# Mutating a minibinder against alkylmercury lyase

Alkylmercury lyase is a bacterial enzyme that cleaves carbon–mercury bonds. The site addressed here, by a 63-residue minibinder, consists mostly of loops, with a few helical residues.

Target sequence: MEITIQSFDGCPNRDLLEQRLAQALNSCGGDVTIAHHSVETPEDAARVGFRGSPTVLIDGVDPFAEGHAFVGLACRVYRTADGPSGSPSVAQLRAAIKDATTGQGEGSAL

Starting binder: SNYPYGGKLPLEAILKRKGYILDYKIGDEWMMAFFYSLREMYSYIRELAREFDLEIIKIERIN

A model of the two together, with the target as the first chain:
């Protein structure tokens, strides 16, 4: 499993996401690689489909993309059980990781 | 201001562009976004307002 964190430099919510992600992965038994991708210009944001800082991708997929079609150089807000936040909650991250792990058993018809 | 700072854009790169910067708050989170057009910006605001109680702080046209 590869997890990518997209952010612009100096985003304080990148640290928040990293902390929550580490906590979410503490109960995970699988191998995980974490990569960081800096998005610093509107052109880079357009090229990679950046939905705001920070964004988490699990095997290249944004699990929080529903209802958020904007692509651009922006901060990102997440709805959590505790209200608006600059990062997904630990519970949201655990659910997203579980969904990505469960989907790995998919077989191709060809 | 005394509200928590939720993020900041890399303004040096953006200030060389034509566009709009939106400063806004959701709860205690202060947020920023860059847009090339007002249409894109108001679409973003409308979509956020469906989910969050947002307060527009500033809209700035650059270049």
């Amino acid at each position: 499993m590869e997890i990518t964190i997209q952010s612009f430099d100096g985003c304080p919510n990148r640290d928040l996401l990293e902390q929550r992600l580490a906590q979410a992965l503490n109960s995970c038994g699988g191998d995980v690689t974490i990569a960081h991708h800096s998005v610093e210009t509107p052109e880079d944001a357009a090229r990679v489909g950046f939905r705001g800082s920070p964004t988490v991708l699990i095997d290249g997929v944004d699990p929080f993309a529903e209802g958020h079609a904007f692509v651009g150089l922006a901060c990102r807000v997440y709805r959590t059980a505790d209200g608006p936040s600059g990062s997904p909650s630990v519970a949201q991250l655990r659910a997203a990781i579980k969904d990505a792990t469960t989907g790995q058993g998919e077989g191709s018809a060809l | 201001s005394n509200y928590p700072y939720g993020g900041k854009l890399p303004l040096e790169a953006i200030l060389k562009r034509k566009g709009y910067i939106l400063d806004y708050k959701i709860g205690d989170e202060w947020m920023m976004a860059f847009f090339y057009s007002l249409r894109e910006m108001y679409s973003y605001i409308r979509e956020l307002a469906r989910e969050f109680d947002l307060e527009i702080i500033k809209i700035e046209r650059i270049n």

In the starting complex, the binder's second strand lay along the target's Leu73 to Cys75, with Phe8, Pro42, Phe70 and Val77 of the target nearby. Every structure and binding effect described here was computed, not measured. Each step mutated the best design so far and was compared with it.

## Step 1: A33S/F35Q

On the binder's second strand, Ala33 touched target Ala74 and Phe35 touched target Phe70. The model rated the double mutant less likely to bind, and it was dropped. Both new residues kept those partners, but binder Glu40 lost Phe70. Polar groups may suit these nonpolar neighbors poorly, though neither mutation was tested alone.

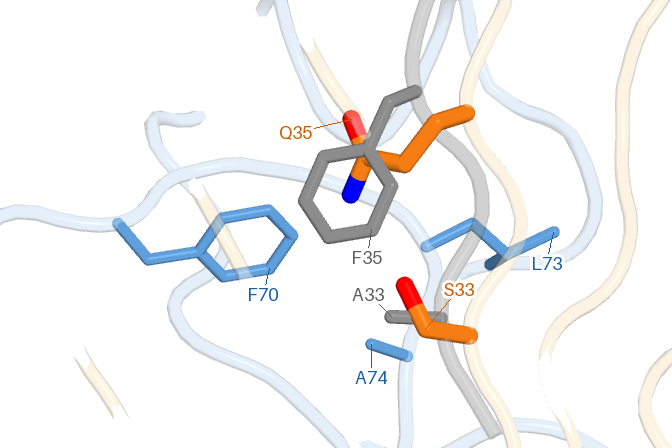
A33S/F35Q near target Phe70, Leu73 and Ala74, with old side chains gray, new ones orange and target residues blue. Here and below, any dashes link polar atoms that lie close in one sampled model; some don't hold up in repeat predictions, and the text doesn't count them.

## Step 2: Y36F/F52I

Binder loop residue Tyr36 touched target Pro42 and hydrogen-bonded to Glu43, while Phe52, in another loop, met the target's Val77, Tyr78, Arg79 and Pro84. Binding became far less likely in the model, and the pair was discarded. No reliable pose emerged, so the lost hydroxyl and the lost ring both remain suspects.

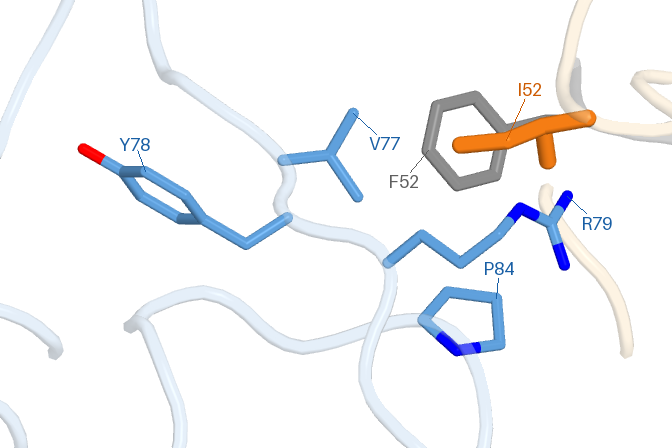
F52I laid onto the earlier pose, beside target Val77, Tyr78, Arg79 and Pro84.

## Step 3: F35M

This changed only binder Phe35, which rested against target Phe70. The variant was predicted to be less likely to bind, so phenylalanine stayed. Methionine still reached Phe70, and new hydrogen bonds formed elsewhere, but binder Glu40 again lost Phe70. An aromatic partner probably suits that ring better than a flexible chain does.

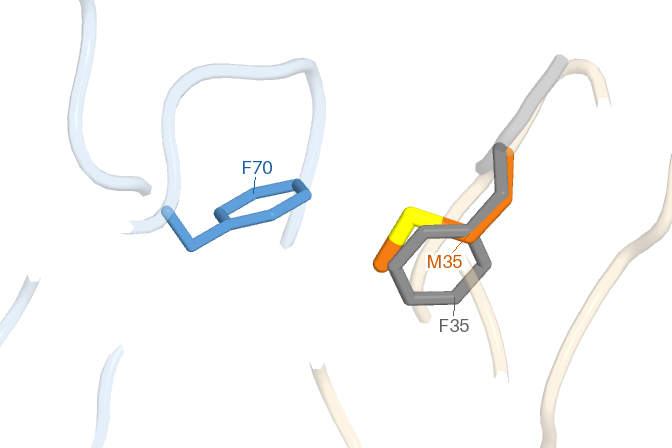
F35M beside target Phe70.

## Step 4: E51S

Glu51, in the binder's second helix, made a backbone hydrogen bond to target Arg79. With serine, the model judged binding less likely, and the mutation was left behind. The pose became uncertain. Serine has the same backbone, so the cause may be the lost negative charge near Arg79 or a less stable helix.

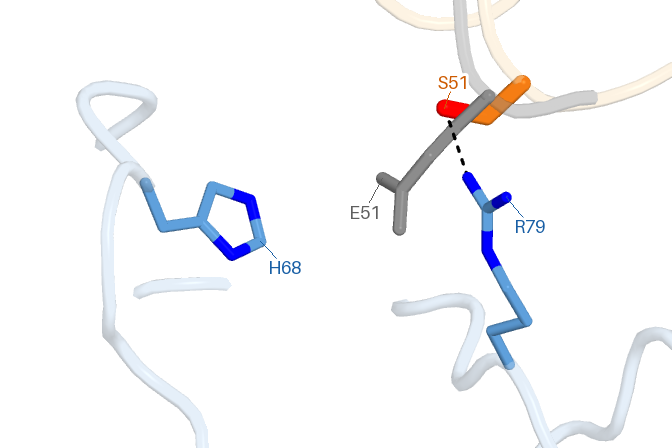
E51S with target His68 and Arg79.

## Step 5: I14P/F52G

Ile14, in the binder's first helix, touched target Leu73, and Phe52 covered the target's Val77 to Arg79 and Pro84. This variant came out far less likely to bind by the model and was rejected. It could not be placed with confidence. Proline disrupts helices and glycine removes the whole ring, so either could be responsible.

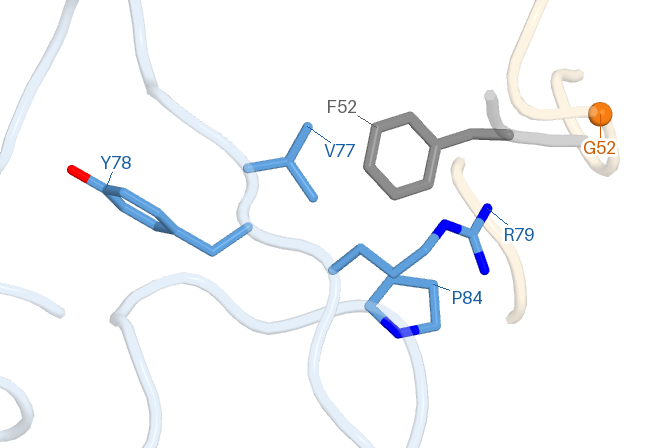
F52G overlaid on the earlier pose, with target Val77, Tyr78, Arg79 and Pro84.

## Step 6: R17Y

Binder loop residue Arg17 touched target Pro42 and formed a salt bridge with Glu43. The model found the tyrosine variant more likely to bind, making it the best design so far. Tyr17 kept Pro42, although the salt bridge disappeared, as did binder Tyr36's hydrogen bond to Glu43. Aromatic rings stack well against proline, which may have outweighed those exposed polar interactions.

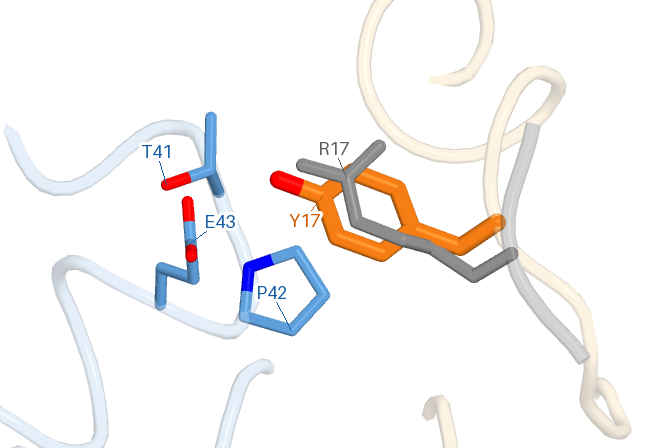
R17Y near target Thr41, Pro42 and Glu43.

## Step 7: F34V/Y44V

Phe34, on the binder's second strand, touched target Pro42 and shared a backbone hydrogen bond with Leu73. Tyr44, in its second helix, touched target Phe70. Predicted binding became far less likely, and neither valine was kept. The model settled on no dependable pose. Removing both rings may have hollowed out the interface or the binder's core.

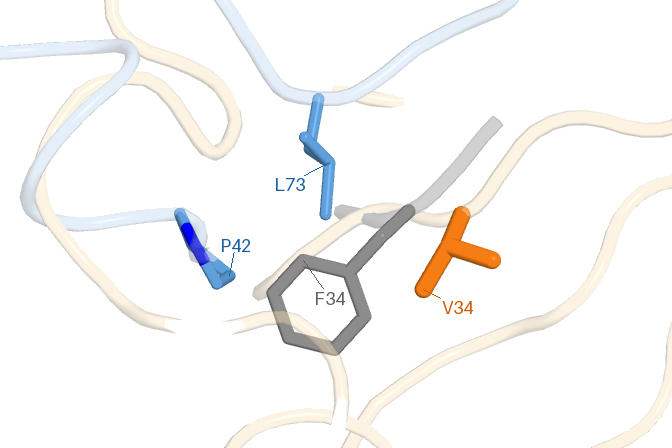
F34V laid onto the earlier pose, with target Pro42 and Leu73.

## Step 8: E51D

This shortened binder Glu51, whose backbone bonded to target Arg79. The modelled likelihood of binding was about the same, and glutamate remained. Aspartate kept the hydrogen bond and added a salt bridge to Arg79, while binder Lys8 lost target Pro12 and Cys75. Together with E51S, this suggests that charge matters here more than length.

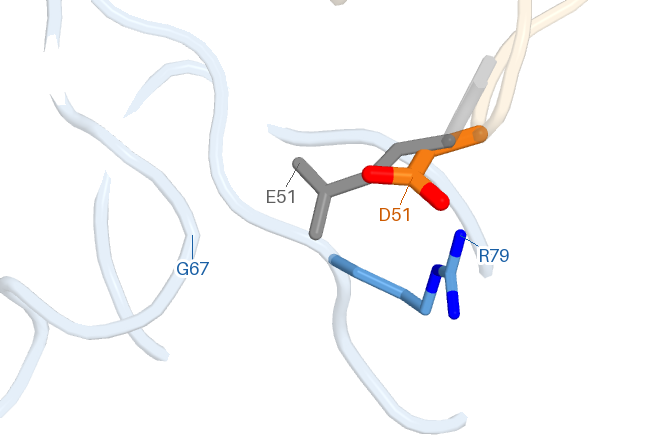
E51D with target Gly67 and Arg79.

## Step 9: G7R/E29L

Gly7, in the binder's first helix, grazed target Gly10, and Glu29, on its second strand, touched target Ser85. By the model, the pair was more likely to bind, and both mutations were carried forward. Arg7 settled against Gly10, Leu29 added target Pro84, and binder Met32 gained the target's Phe8, Cys11 and Cys75, though some first-helix contacts went. Leucine plausibly suits the proline better than a charged residue does, but the credit cannot be divided.

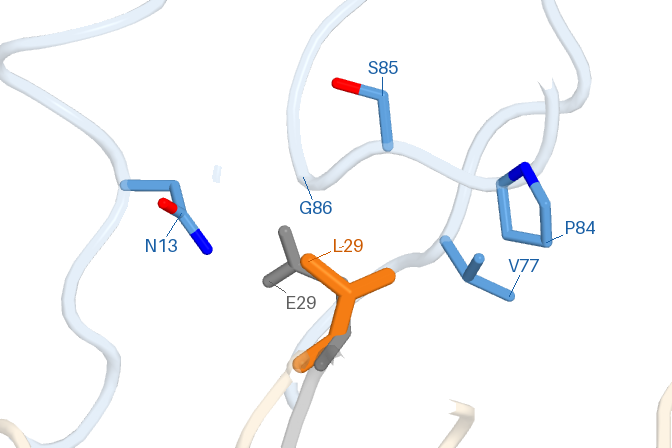
E29L near target Asn13, Val77, Pro84, Ser85 and Gly86.

## Step 10: R7K/I26F

Binder Arg7 lay against target Gly10, and Ile26, on the first strand, met target Val77 and Pro84. The result was less likely to bind in the model and was set aside. Lys7 made no lasting contact. Phe26 kept both partners, but binder Leu29 lost Pro84, hinting that the ring crowded it. Either mutation could explain the decline.

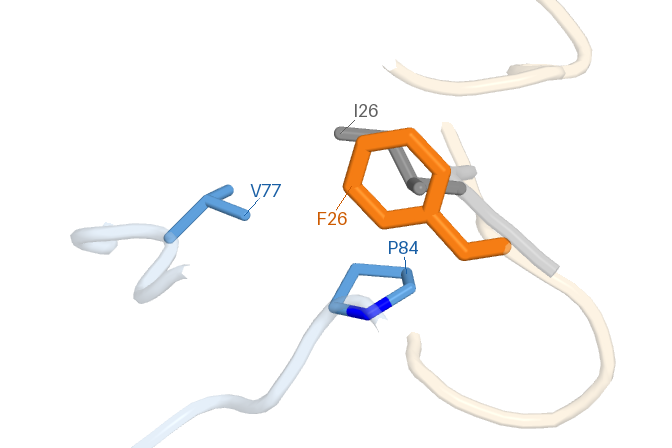
I26F beside target Val77 and Pro84.

## Step 11: A13R

Ala13, in the binder's first helix, only brushed target Glu40. Arginine left the predicted chance of binding essentially unchanged and was not adopted. It did form a salt bridge with Glu40, but an exposed ion pair may barely repay the cost of shedding water and immobilizing a long side chain.

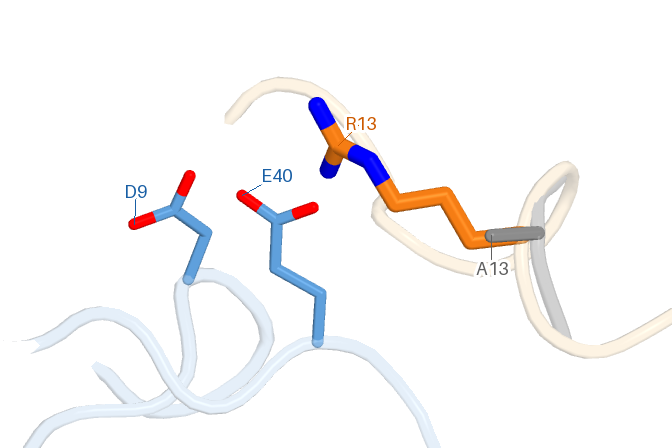
A13R near target Asp9 and Glu40.

## Step 12: Y24N

Tyr24, on the binder's first strand, made only glancing contact with target Cys75. The model considered the mutant far less likely to bind, so tyrosine stayed. No trustworthy pose was found. Such a light contact does not explain the loss, and the ring may instead support the binder's fold.

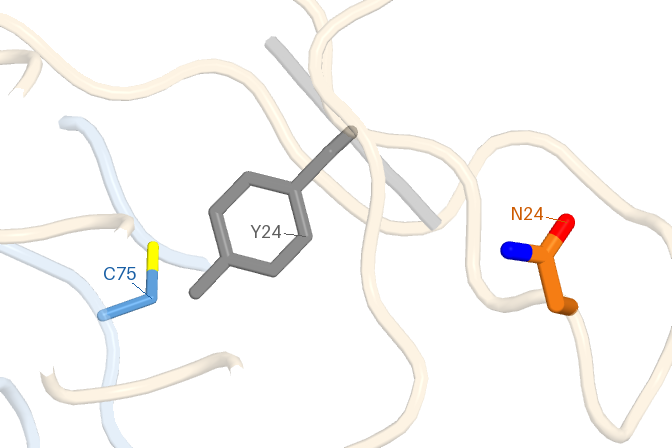
Y24N overlaid on the earlier pose, near target Cys75.

## Step 13: Y17R/M31F

Binder Tyr17 now touched the target's Thr41 to Glu43 and hydrogen-bonded to Glu43. Met31, on the second strand, lay along target Cys75, Arg76 and Val77. Binding was predicted to be less likely, and the pair was dropped. Arg17 recovered its salt bridge and Phe31 kept methionine's partners, while binder Met32 lost side-chain contacts. Given step 6, giving up the tyrosine probably contributed.

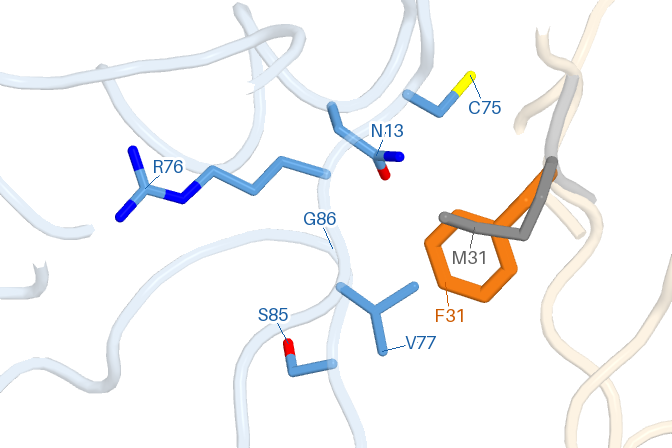
M31F near target Asn13, Cys75, Arg76, Val77, Ser85 and Gly86.

## Step 14: F34M

Binder Phe34 reached target Pro42 while its backbone paired with Leu73. Methionine made the design less likely to bind, according to the model, and was not retained. The backbone bond survived, but the side chain left Pro42 for Leu73, which binder Ile14 no longer touched. The rigid ring seems better at spanning this space.

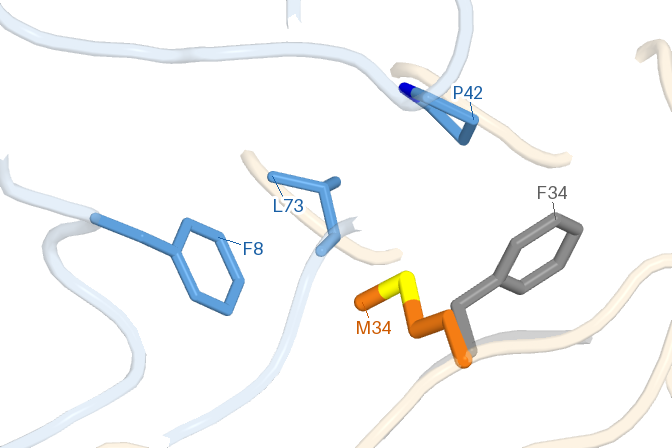
F34M with target Phe8, Pro42 and Leu73.

## Step 15: I14E

Ile14, in the binder's first helix, was touching target Phe8 and Leu73. The model scored the glutamate variant as less likely to bind, so isoleucine stayed. Glu14 had no consistent target contact, probably because a carboxylate gains little from this greasy patch and prefers water.

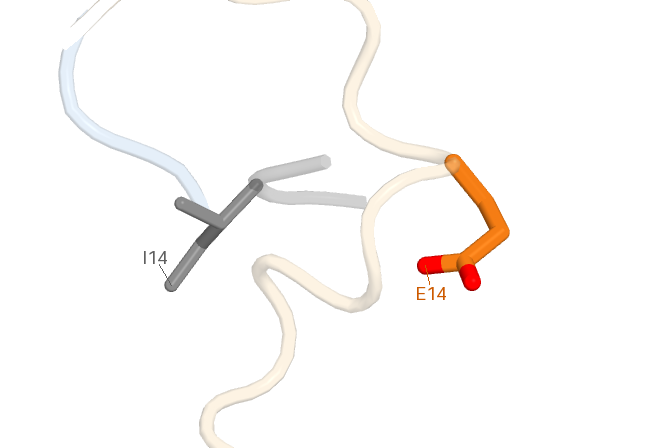
I14E, with the old binder laid onto the new pose and no target residue close enough to draw.

## Step 16: F34Y/F52Y

Binder Phe34 contacted target Pro42 and Leu73, and Phe52 contacted target Val77, Arg79 and Pro84. Adding a hydroxyl to each made binding far less likely in the model, and both mutations were discarded. Tyr52 kept its partners, whereas Tyr34 held the backbone bond but traded Pro42 for target Phe8 and Leu73. A buried hydroxyl may be costly, although which one mattered is unresolved.

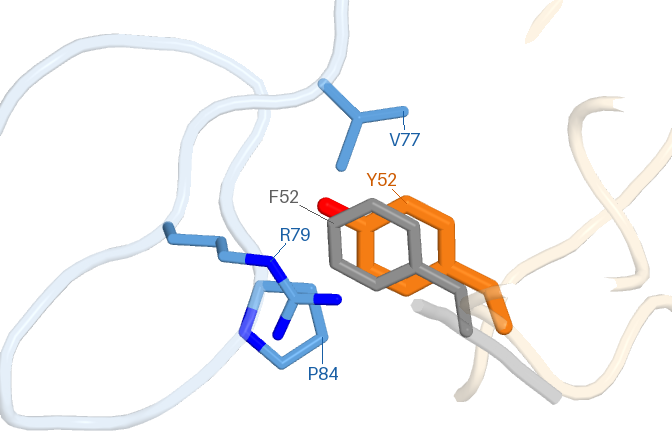
F52Y beside target Val77, Arg79 and Pro84.

## Step 17: L29F/M31F

On the binder's second strand, Leu29 touched target Pro84 and Ser85, and Met31 touched target Cys75 to Val77. The pair was predicted to be about as likely to bind as before and was not taken up. Phe29 added target Leu16, and Phe31 added Ser85 and Gly86, but binder Met32 lost side-chain contact with target Cys11 and Cys75. Gains and losses may have cancelled.

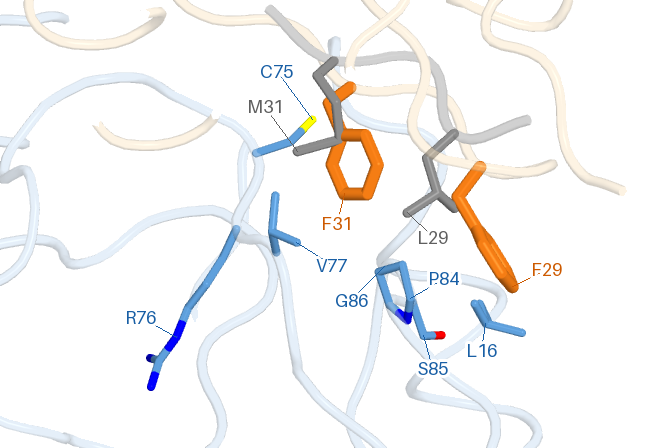
L29F/M31F with target Leu16, Cys75 to Val77, and Pro84 to Gly86.

## Step 18: P4K/P10M

Neither Pro4 nor Pro10, both in the binder's first helix, had a persistent target contact at this stage. Replacing them made the design more likely to bind by the model, and it became the best design so far. Lys4 stayed off the target, while Met10 reached target Phe8 and Leu73, and binder Ile14 shifted from Leu73 to Pro42. Better hydrophobic coverage may have helped, as may removing prolines from a helix, but the mutations were not separated.

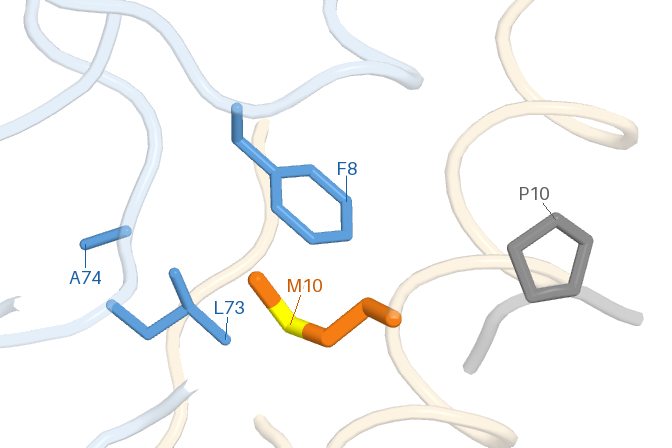
P10M near target Phe8, Leu73 and Ala74, with the old binder laid onto the new pose.

## Step 19: M10W/F34L

Binder Met10 sat against target Phe8 and Leu73, and Phe34 contacted target Pro42 and Leu73. The model rated this variant far less likely to bind, and it was rejected. Both replacements kept their partners, but binder Leu9 lost Phe8 and Ile14 lost Pro42. Tryptophan may have pushed the helix away, or leucine may have underfilled the ring's space.

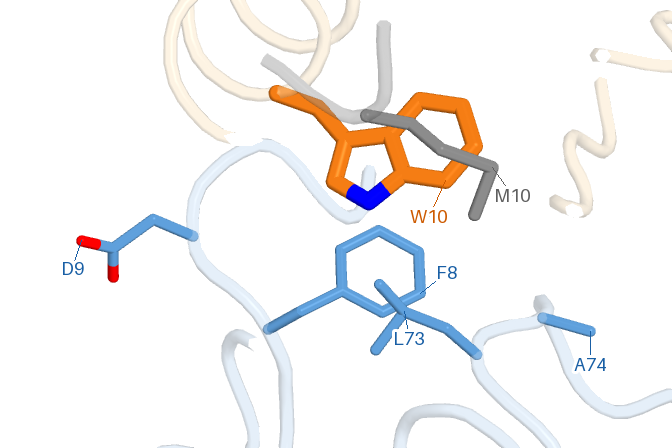
M10W near target Phe8, Asp9, Leu73 and Ala74.

## The best design overall

The design from step 18 finished on top, carrying P4K/G7R/P10M/R17Y/E29L. It had a confidently modelled interface and was predicted to be far more likely to bind than the starting design.

Final binder: SNYKYGRKLMLEAILKYKGYILDYKIGDLWMMAFFYSLREMYSYIRELAREFDLEIIKIERIN

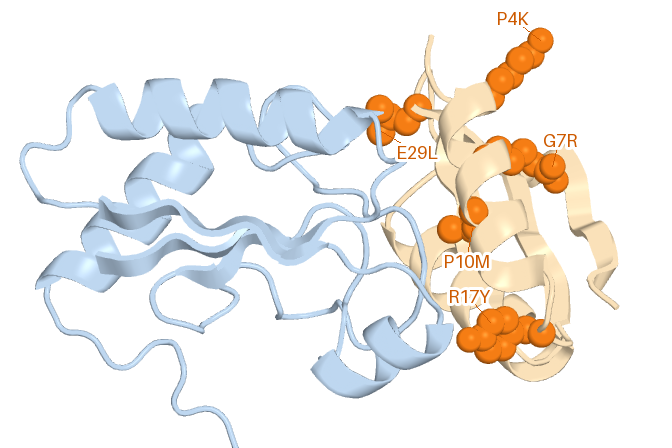
The whole final complex, with the target pale blue, the binder pale orange and the side chains that differ from the start as orange spheres.

## What this target wants from a binder

The predictions favor a strand whose backbone, at binder positions 32 and 34, pairs with target Cys75 and Leu73, surrounded by nonpolar side chains. Phenylalanine was preferred at binder position 34, against target Pro42, and at 35, against target Phe70. Every variant replacing binder Phe52, beside target Val77 and Pro84, also did much worse, though each carried a second mutation.

Around the target's Phe8, Leu73 and Pro42, the model favors hydrophobic residues at binder positions 10 and 14, here methionine and isoleucine, and tyrosine over arginine at 17. Binder Ile26, Leu29 and Met31 cover the target's Val77 and Pro84 region, where larger rings brought no gain. An acidic residue is favored at binder position 51, and Tyr24 looks worth preserving despite its slight contact.

The predictions argue against putting charge on the hydrophobic patch, shrinking the central aromatics, or adding hydroxyls to both Phe34 and Phe52 of the binder. They also give little reason to chase salt bridges, since those added at binder positions 13 and 51 left predicted binding about where it was.